User: What surface does this nanobody cover on its target, the BFD domain protein, a (2Fe-2S)-binding domain protein from Trichlorobacter lovleyi?

Target: MKIICSCYGYRENEIFQEILDTGISSILINIETAYNLGLCSCKTKNPSKHCCLPEVRLVAENAMIERLEIIKTAILTLELHGVNIERLSQKAKELFDF

Starting nanobody: QVQLVESGGGLVQAGGTLKLSCAASGSVLVILNKAWYRQAPGKQRELVASITLLDKTLYADSVKGRFTISKDNAENTLYLRMNSLKPEDTAVYYCKARIITPDSVNLYWGQGTQVTVSS

Here is the predicted structure of the unmutated complex.
Amino acid sequence: MKIICSCYGYRENEIFQEILDTGISSILINIETAYNLGLCSCKTKNPSKHCCLPEVRLVAENAMIERLEIIKTAILTLELHGVNIERLSQKAKELFDF
Amino acid sequence: QVQLVESGGGLVQAGGTLKLSCAASGSVLVILNKAWYRQAPGKQRELVASITLLDKTLYADSVKGRFTISKDNAENTLYLRMNSLKPEDTAVYYCKARIITPDSVNLYWGQGTQVTVSS
């Protein structure tokens, strides 16, 4: 398992799984926030001595592709079984909002 | 009601093999992404293995090469084959899955099954 960002101790699988489950990456948000505020320490902590943000973004993009297939499959399954999406519980509807 | 139930845990000697199963029952239309987690006493629950809708598998470094996640969509069952078991694999193992029912698309957790590896 590749360690993507040593300055924050994040691993690729942690980023990928969070996006599959929730649709967001708290890790990416934290790294982007630190970068925008000038607080990033990647040059001193990352073994490669360069910013990990591009690598984290790539992992997140790949995970989002998988999540979109989850959403597509859910919609198709519900339609095939005659389930009206408007009748779904509020929590289920939150999966489709993004 | 939808339930996930783990089985196949138990006591095994170091170097041994176990196969865990996680069966889904109830008003299940489809099971989407699936994962195994584990929690040792006094530690946080950690991801062990995951299999996605597109059949991508993810493994924690500590189990890669020793554990294999698999699924049987016809039986709504998720498996974890654990080879070369070590005492540090001792934990309660949980399955998790996103499940489509007629009125929900939610993540569900099983109740857990104990795995104990003796030295």

Advisor: It covers a mostly helical surface, where the target's nonpolar F16, I70 and L95 lie among polar Q17, D21 and E66. All three binding loops (CDRs) and some framework residues take part. Numbering is sequential along each chain, without an antibody scheme. Every structure and outcome here is computed, with nothing measured in a lab.

User: What happens with the binder replacements L to Y at position 32, S to V at 50 and R to K at 98?

Advisor: Computed binding goes down sharply, and no reliable pose emerges. Valine cannot make the side-chain hydrogen bond that S50 offers target Q17, though any of the three could be responsible.

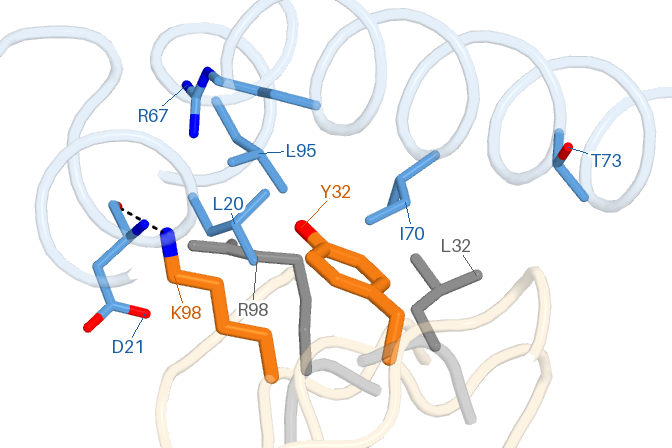
Positions 98 (R to K) and 32 (L to Y) near target D21, R67 and T73, with old side chains gray, new ones orange and target residues blue. In every panel, a dashed line is a polar contact in that particular model; the description keeps to bonds found in a majority of the models.

User: What about V to E at 30, L to R at 32 and Y to D at 59?

Advisor: Predicted affinity is far lower, with no trustworthy placement. In CDR1, V30 and L32 rest against target T77 and T73, contacts that charged groups may suit poorly.

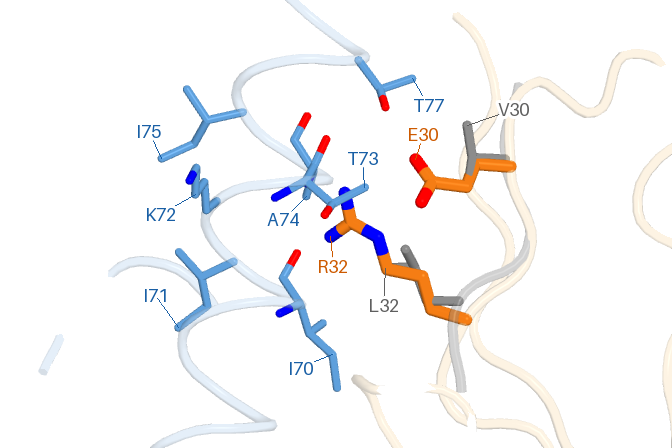
L to R at 32 and V to E at 30, overlaid on the earlier pose near target T73 and T77.

User: And L to I at position 54 alone?

Advisor: This is predicted to weaken binding. The CDR2 residue loses its packing and backbone hydrogen bond with target E66, keeps E69, and gains I70 and T73. CDR1 contacts shift too, so the cause is unclear.

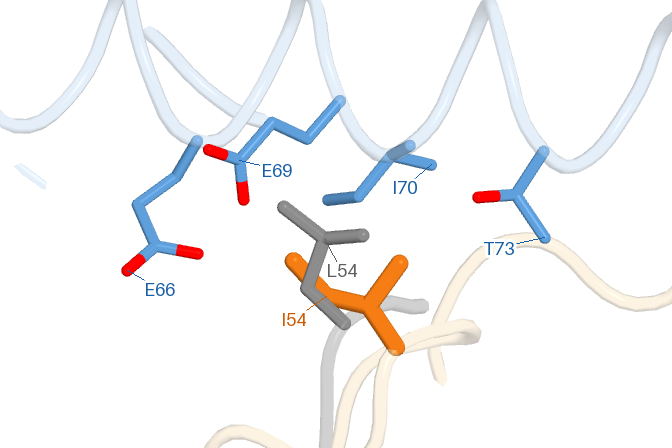
L to I at 54 beside target E66, E69 and I70, with the old binder overlaid on the new pose.

User: How about L to F at 32, K to R at 96 and T to P at 101?

Advisor: Computed binding falls steeply, leaving the pose uncertain. In CDR3, K96 forms a salt bridge with target D21, while T101 only grazes target L78. Proline might distort that loop.

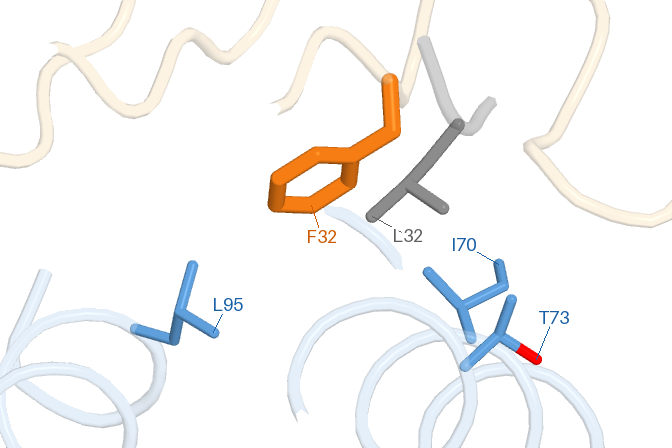
L to F at 32, with target I70, T73 and L95.

User: Take L to F at 54, N to F at 106 and L to I at 107.

Advisor: Predicted affinity is much lower, and no dependable complex appears. L54 lies against target E66 and E69, L107 against D21, and N106 hardly reaches the target. The added rings may fit poorly.

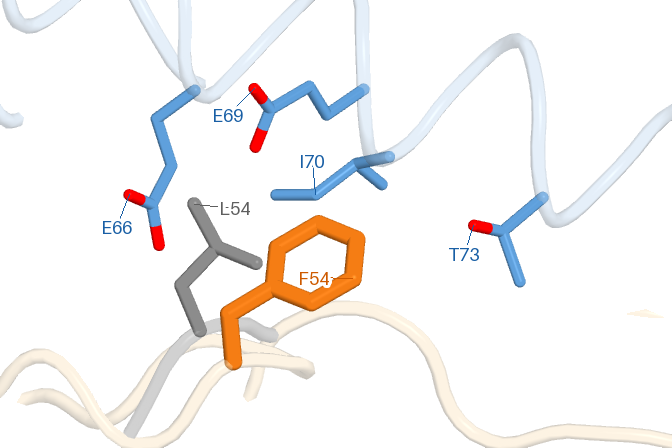
L to F at 54, with target E66 and E69.

User: What of L to I at 29, L to F at 53 and L to V at 58?

Advisor: The trio is predicted to weaken binding greatly, with no convincing pose. These leucines touch target T77, I70 and F16 respectively. All stay hydrophobic, suggesting that shape matters too.

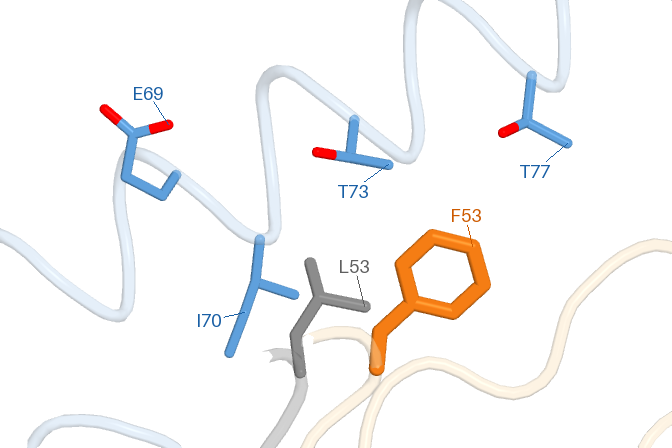
L to F at 53, with target E69, I70 and T73.

User: And L to K at 54, R to Y at 98 and V to I at 105?

Advisor: Computed binding goes far down, without a credible pose. R98 and V105 both contact target L95, which the new shapes might crowd. The starting design remains the parent sequence.

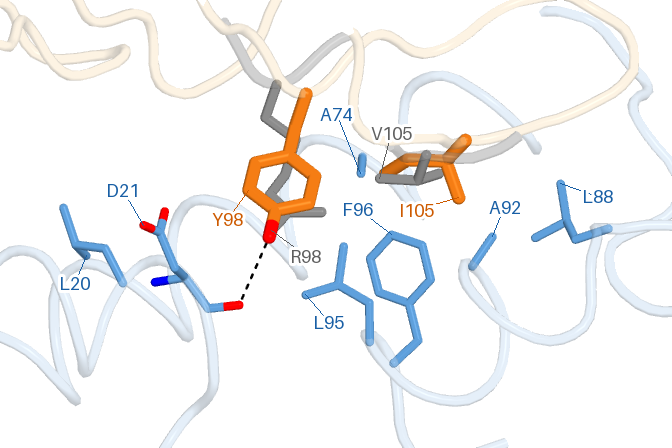
V to I at 105 and R to Y at 98, near target D21 and L95.

User: What does R to N at position 98 do alone?

Advisor: It is predicted to strengthen binding, and this design becomes the parent sequence. Asparagine keeps the hydrogen bond to target D21's backbone, gives up packing on L95, and removes a positive charge near target R67, probably easing repulsion. The binder's L29 and V30 also settle onto target L78.

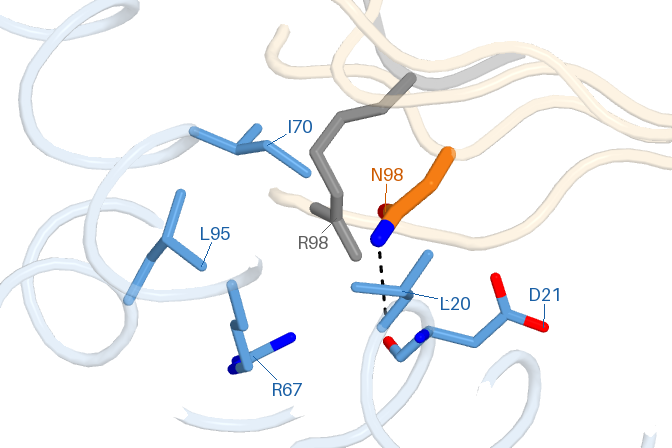
R to N at 98, with target D21, R67 and L95.

User: Then D to E at position 103?

Advisor: Predicted affinity is about the same, so the parent sequence stays. Either residue bonds to target S89 through its own backbone, which may make side-chain length unimportant.

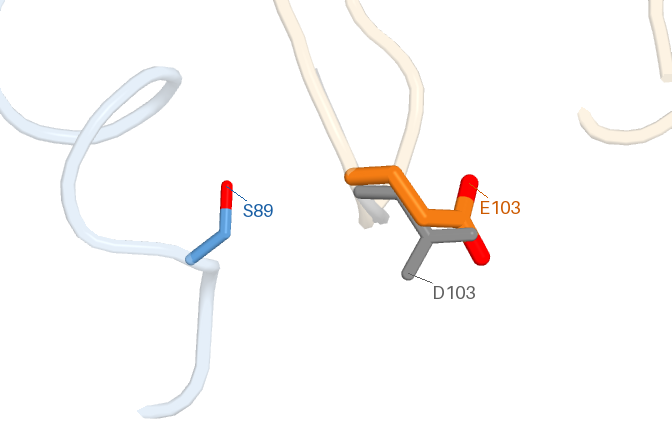
D to E at 103, beside target S89.

User: What about L to F at 32, T to L at 52 and L to V at 53?

Advisor: Computed binding drops heavily, and the placement is unresolved. All three original residues now press on target I70, so reshaping them together may spoil a shared fit.

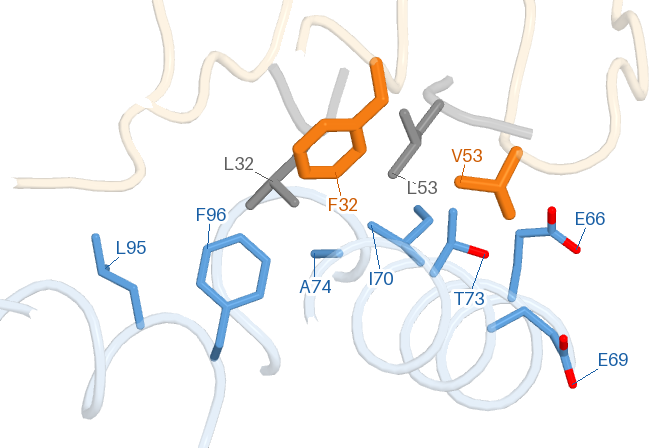
L to V at 53 and L to F at 32, around target I70 and A74.

User: And L to R at 54, I to L at 100 and P to E at 102?

Advisor: Computed binding goes up, making this the parent sequence. R54 retains the packing on target E69, I70 and T73 and adds a salt bridge to E66. L100 keeps target L95 and trades F96 for L78 and A92. E102 preserves the backbone pairing with target S89, adds another hydrogen bond there and touches L88. Each could contribute.

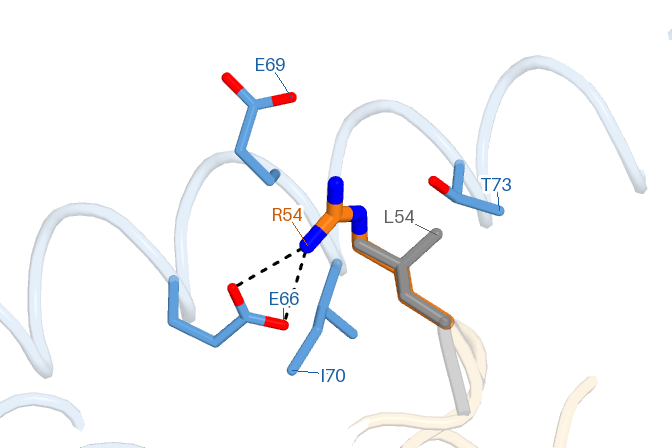
L to R at 54, with target E66, E69, I70 and T73.

User: How do T to D at 52, Y to P at 59 and L to A at 107 fare?

Advisor: Predicted affinity is far lower, with no reliable pose. Aspartate brings charge to a position facing target I70. Proline lacks an amide hydrogen and might disrupt the backbone bond between Y59 and target N13.

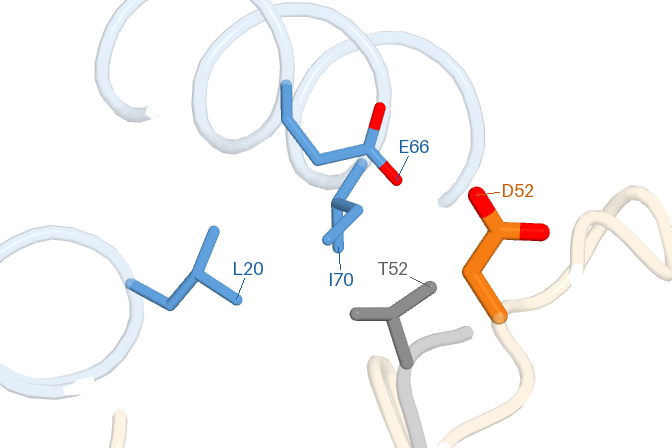
T to D at 52, near target E66 and I70.

User: Consider L to I at 32, L to V at 58 and K to R at 96.

Advisor: These are predicted to weaken binding considerably. R96 maintains the salt bridge to target D21, but I32 loses target I70 and V58 loses F16. Hydrogen bonds to target Q17 and N13 also vanish, suggesting a broadly looser fit.

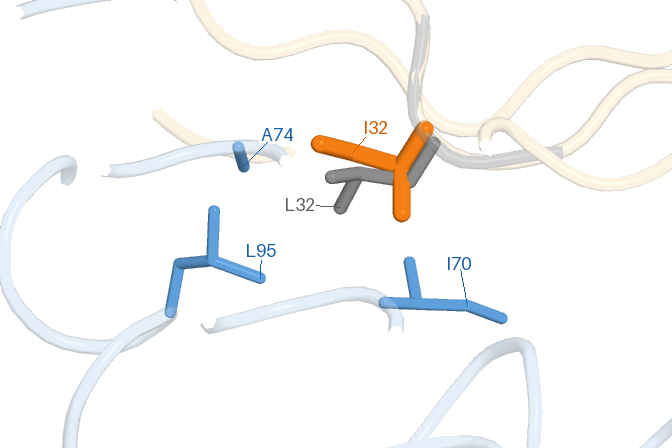
L to I at 32, with target I70, A74 and L95.

User: What about R to L at 54, K to R at 56 and L to I at 100?

Advisor: Computed binding goes down a long way. The salt bridge to target E66 passes from position 54 to R56, which leaves target F16. I100 holds target L95 but misses L78 and A92. Relocating the charge apparently cannot offset the losses.

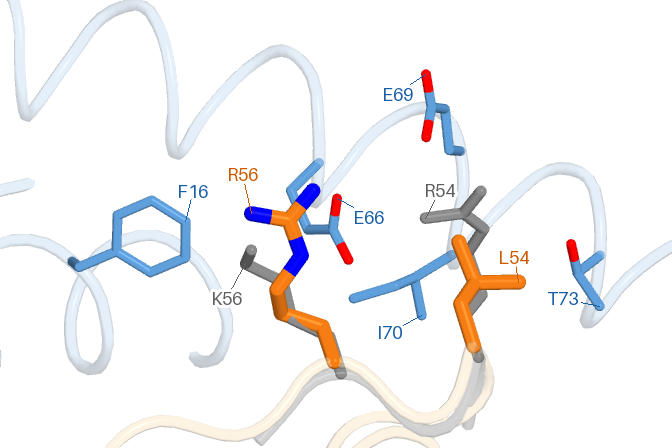
R to L at 54 and K to R at 56, near target F16 and E66.

User: And D to E at 103, S to G at 104 and L to N at 107?

Advisor: Predicted affinity barely moves, and the parent sequence stands. Position 103 loses its bond to target S89 while E102 gains one. Position 104 stays marginal, and N107 only brushes target D21. N98 loses its bond to D21 and L100 swaps target L78 for F96, so CDR3 seems to tolerate some rearrangement.

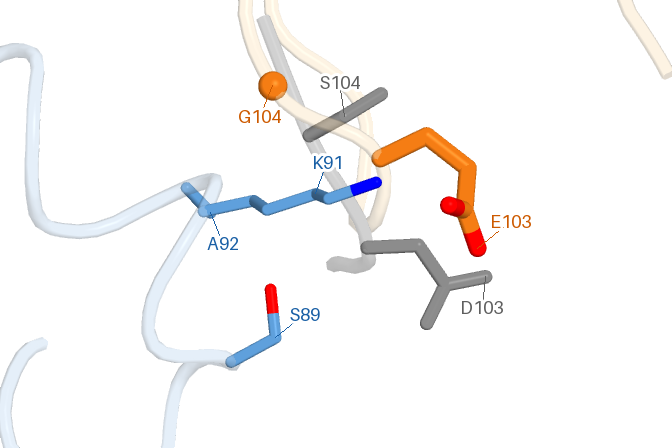
S to G at 104 and D to E at 103, near target S89 and K91.

User: What of L to M at 32, S to T at 104 and V to I at 105?

Advisor: Predicted affinity is much lower. I105 still touches target L95, but M32 leaves it for I71 and A74 while keeping I70. The binder's N33 loses hydrogen bonds to target Q17 and D21, and L58 slips off target F16, plausibly accounting for the drop.

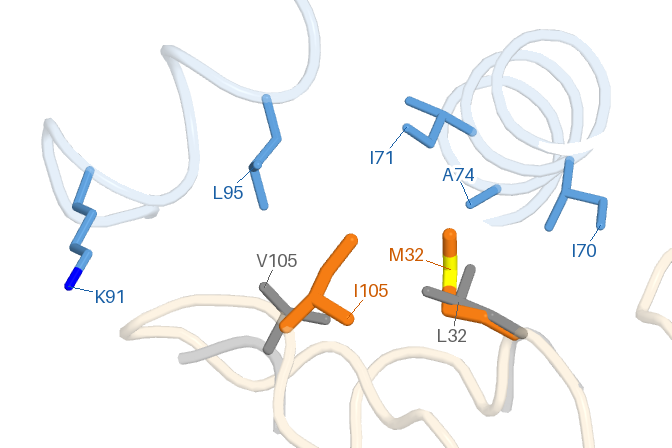
L to M at 32 and V to I at 105, near target I70 and L95.

User: How about L to I at 32, L to Y at 58 and S to L at 104?

Advisor: Computed binding falls sharply, with no dependable placement. L32 spans target I70 and L95, and L58 meets F16. Altering both may unsettle separate parts of the interface.

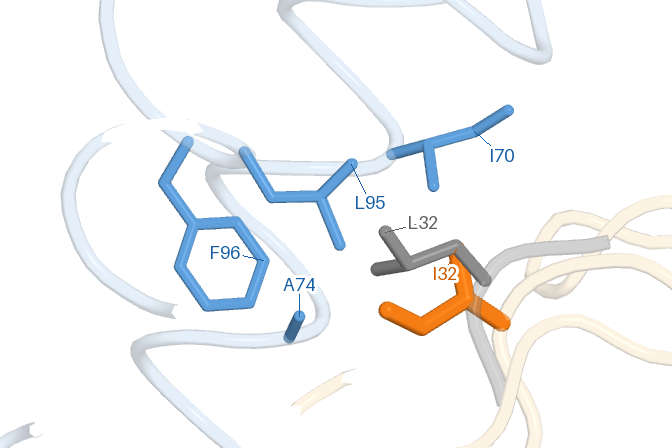
L to I at 32, with target I70, L95 and F96.

User: And S to K at 50, L to F at 58 and L to I at 100?

Advisor: This design is predicted to weaken binding greatly, and its pose is uncertain. Lysine may be too long where S50 bonds to target Q17, though the leucines facing target F16 and L78 change as well.

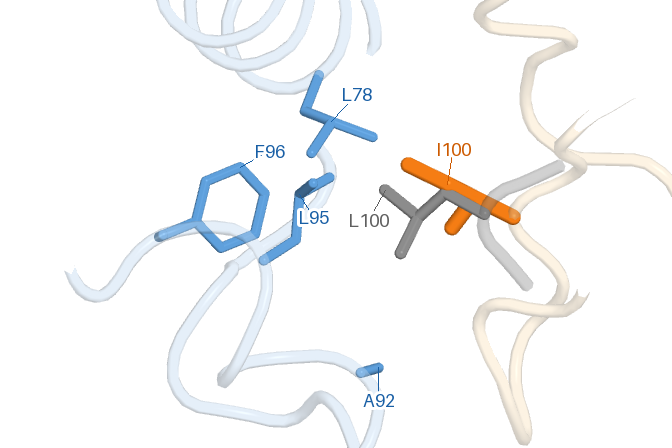
L to I at 100, overlaid on the earlier pose near target L78, A92 and L95.

User: Which design is best overall?

Advisor: The one carrying R to N at 98, L to R at 54, I to L at 100 and P to E at 102. Its predicted affinity is far higher than the start's, with moderate confidence in the interface.

Final nanobody: QVQLVESGGGLVQAGGTLKLSCAASGSVLVILNKAWYRQAPGKQRELVASITLRDKTLYADSVKGRFTISKDNAENTLYLRMNSLKPEDTAVYYCKANILTEDSVNLYWGQGTQVTVSS

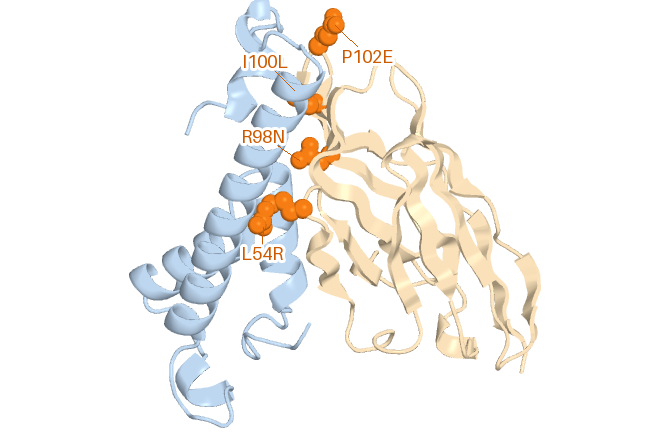
The final complex, target pale blue and binder pale orange, with changed side chains as orange spheres.

User: So what does this target want from a binder?

Advisor: The predictions favor leucines at binder positions 32, 53, 58 and 100, covering target I70, L95, F16 and L78. Around them, they favor small polar N33 and S50 at target Q17, K96 and R54 paired with target D21 and E66, and a backbone at 102 that meets target S89. The clearest single gain is neutral asparagine at 98, near target R67. Positions 103, 104 and 107 tolerate some change.

They disfavor arginine at 98 and isoleucine at 54. Every design altering 32, 50, 52 or 58 also has far lower predicted affinity, even with conservative replacements, although none changes those positions alone.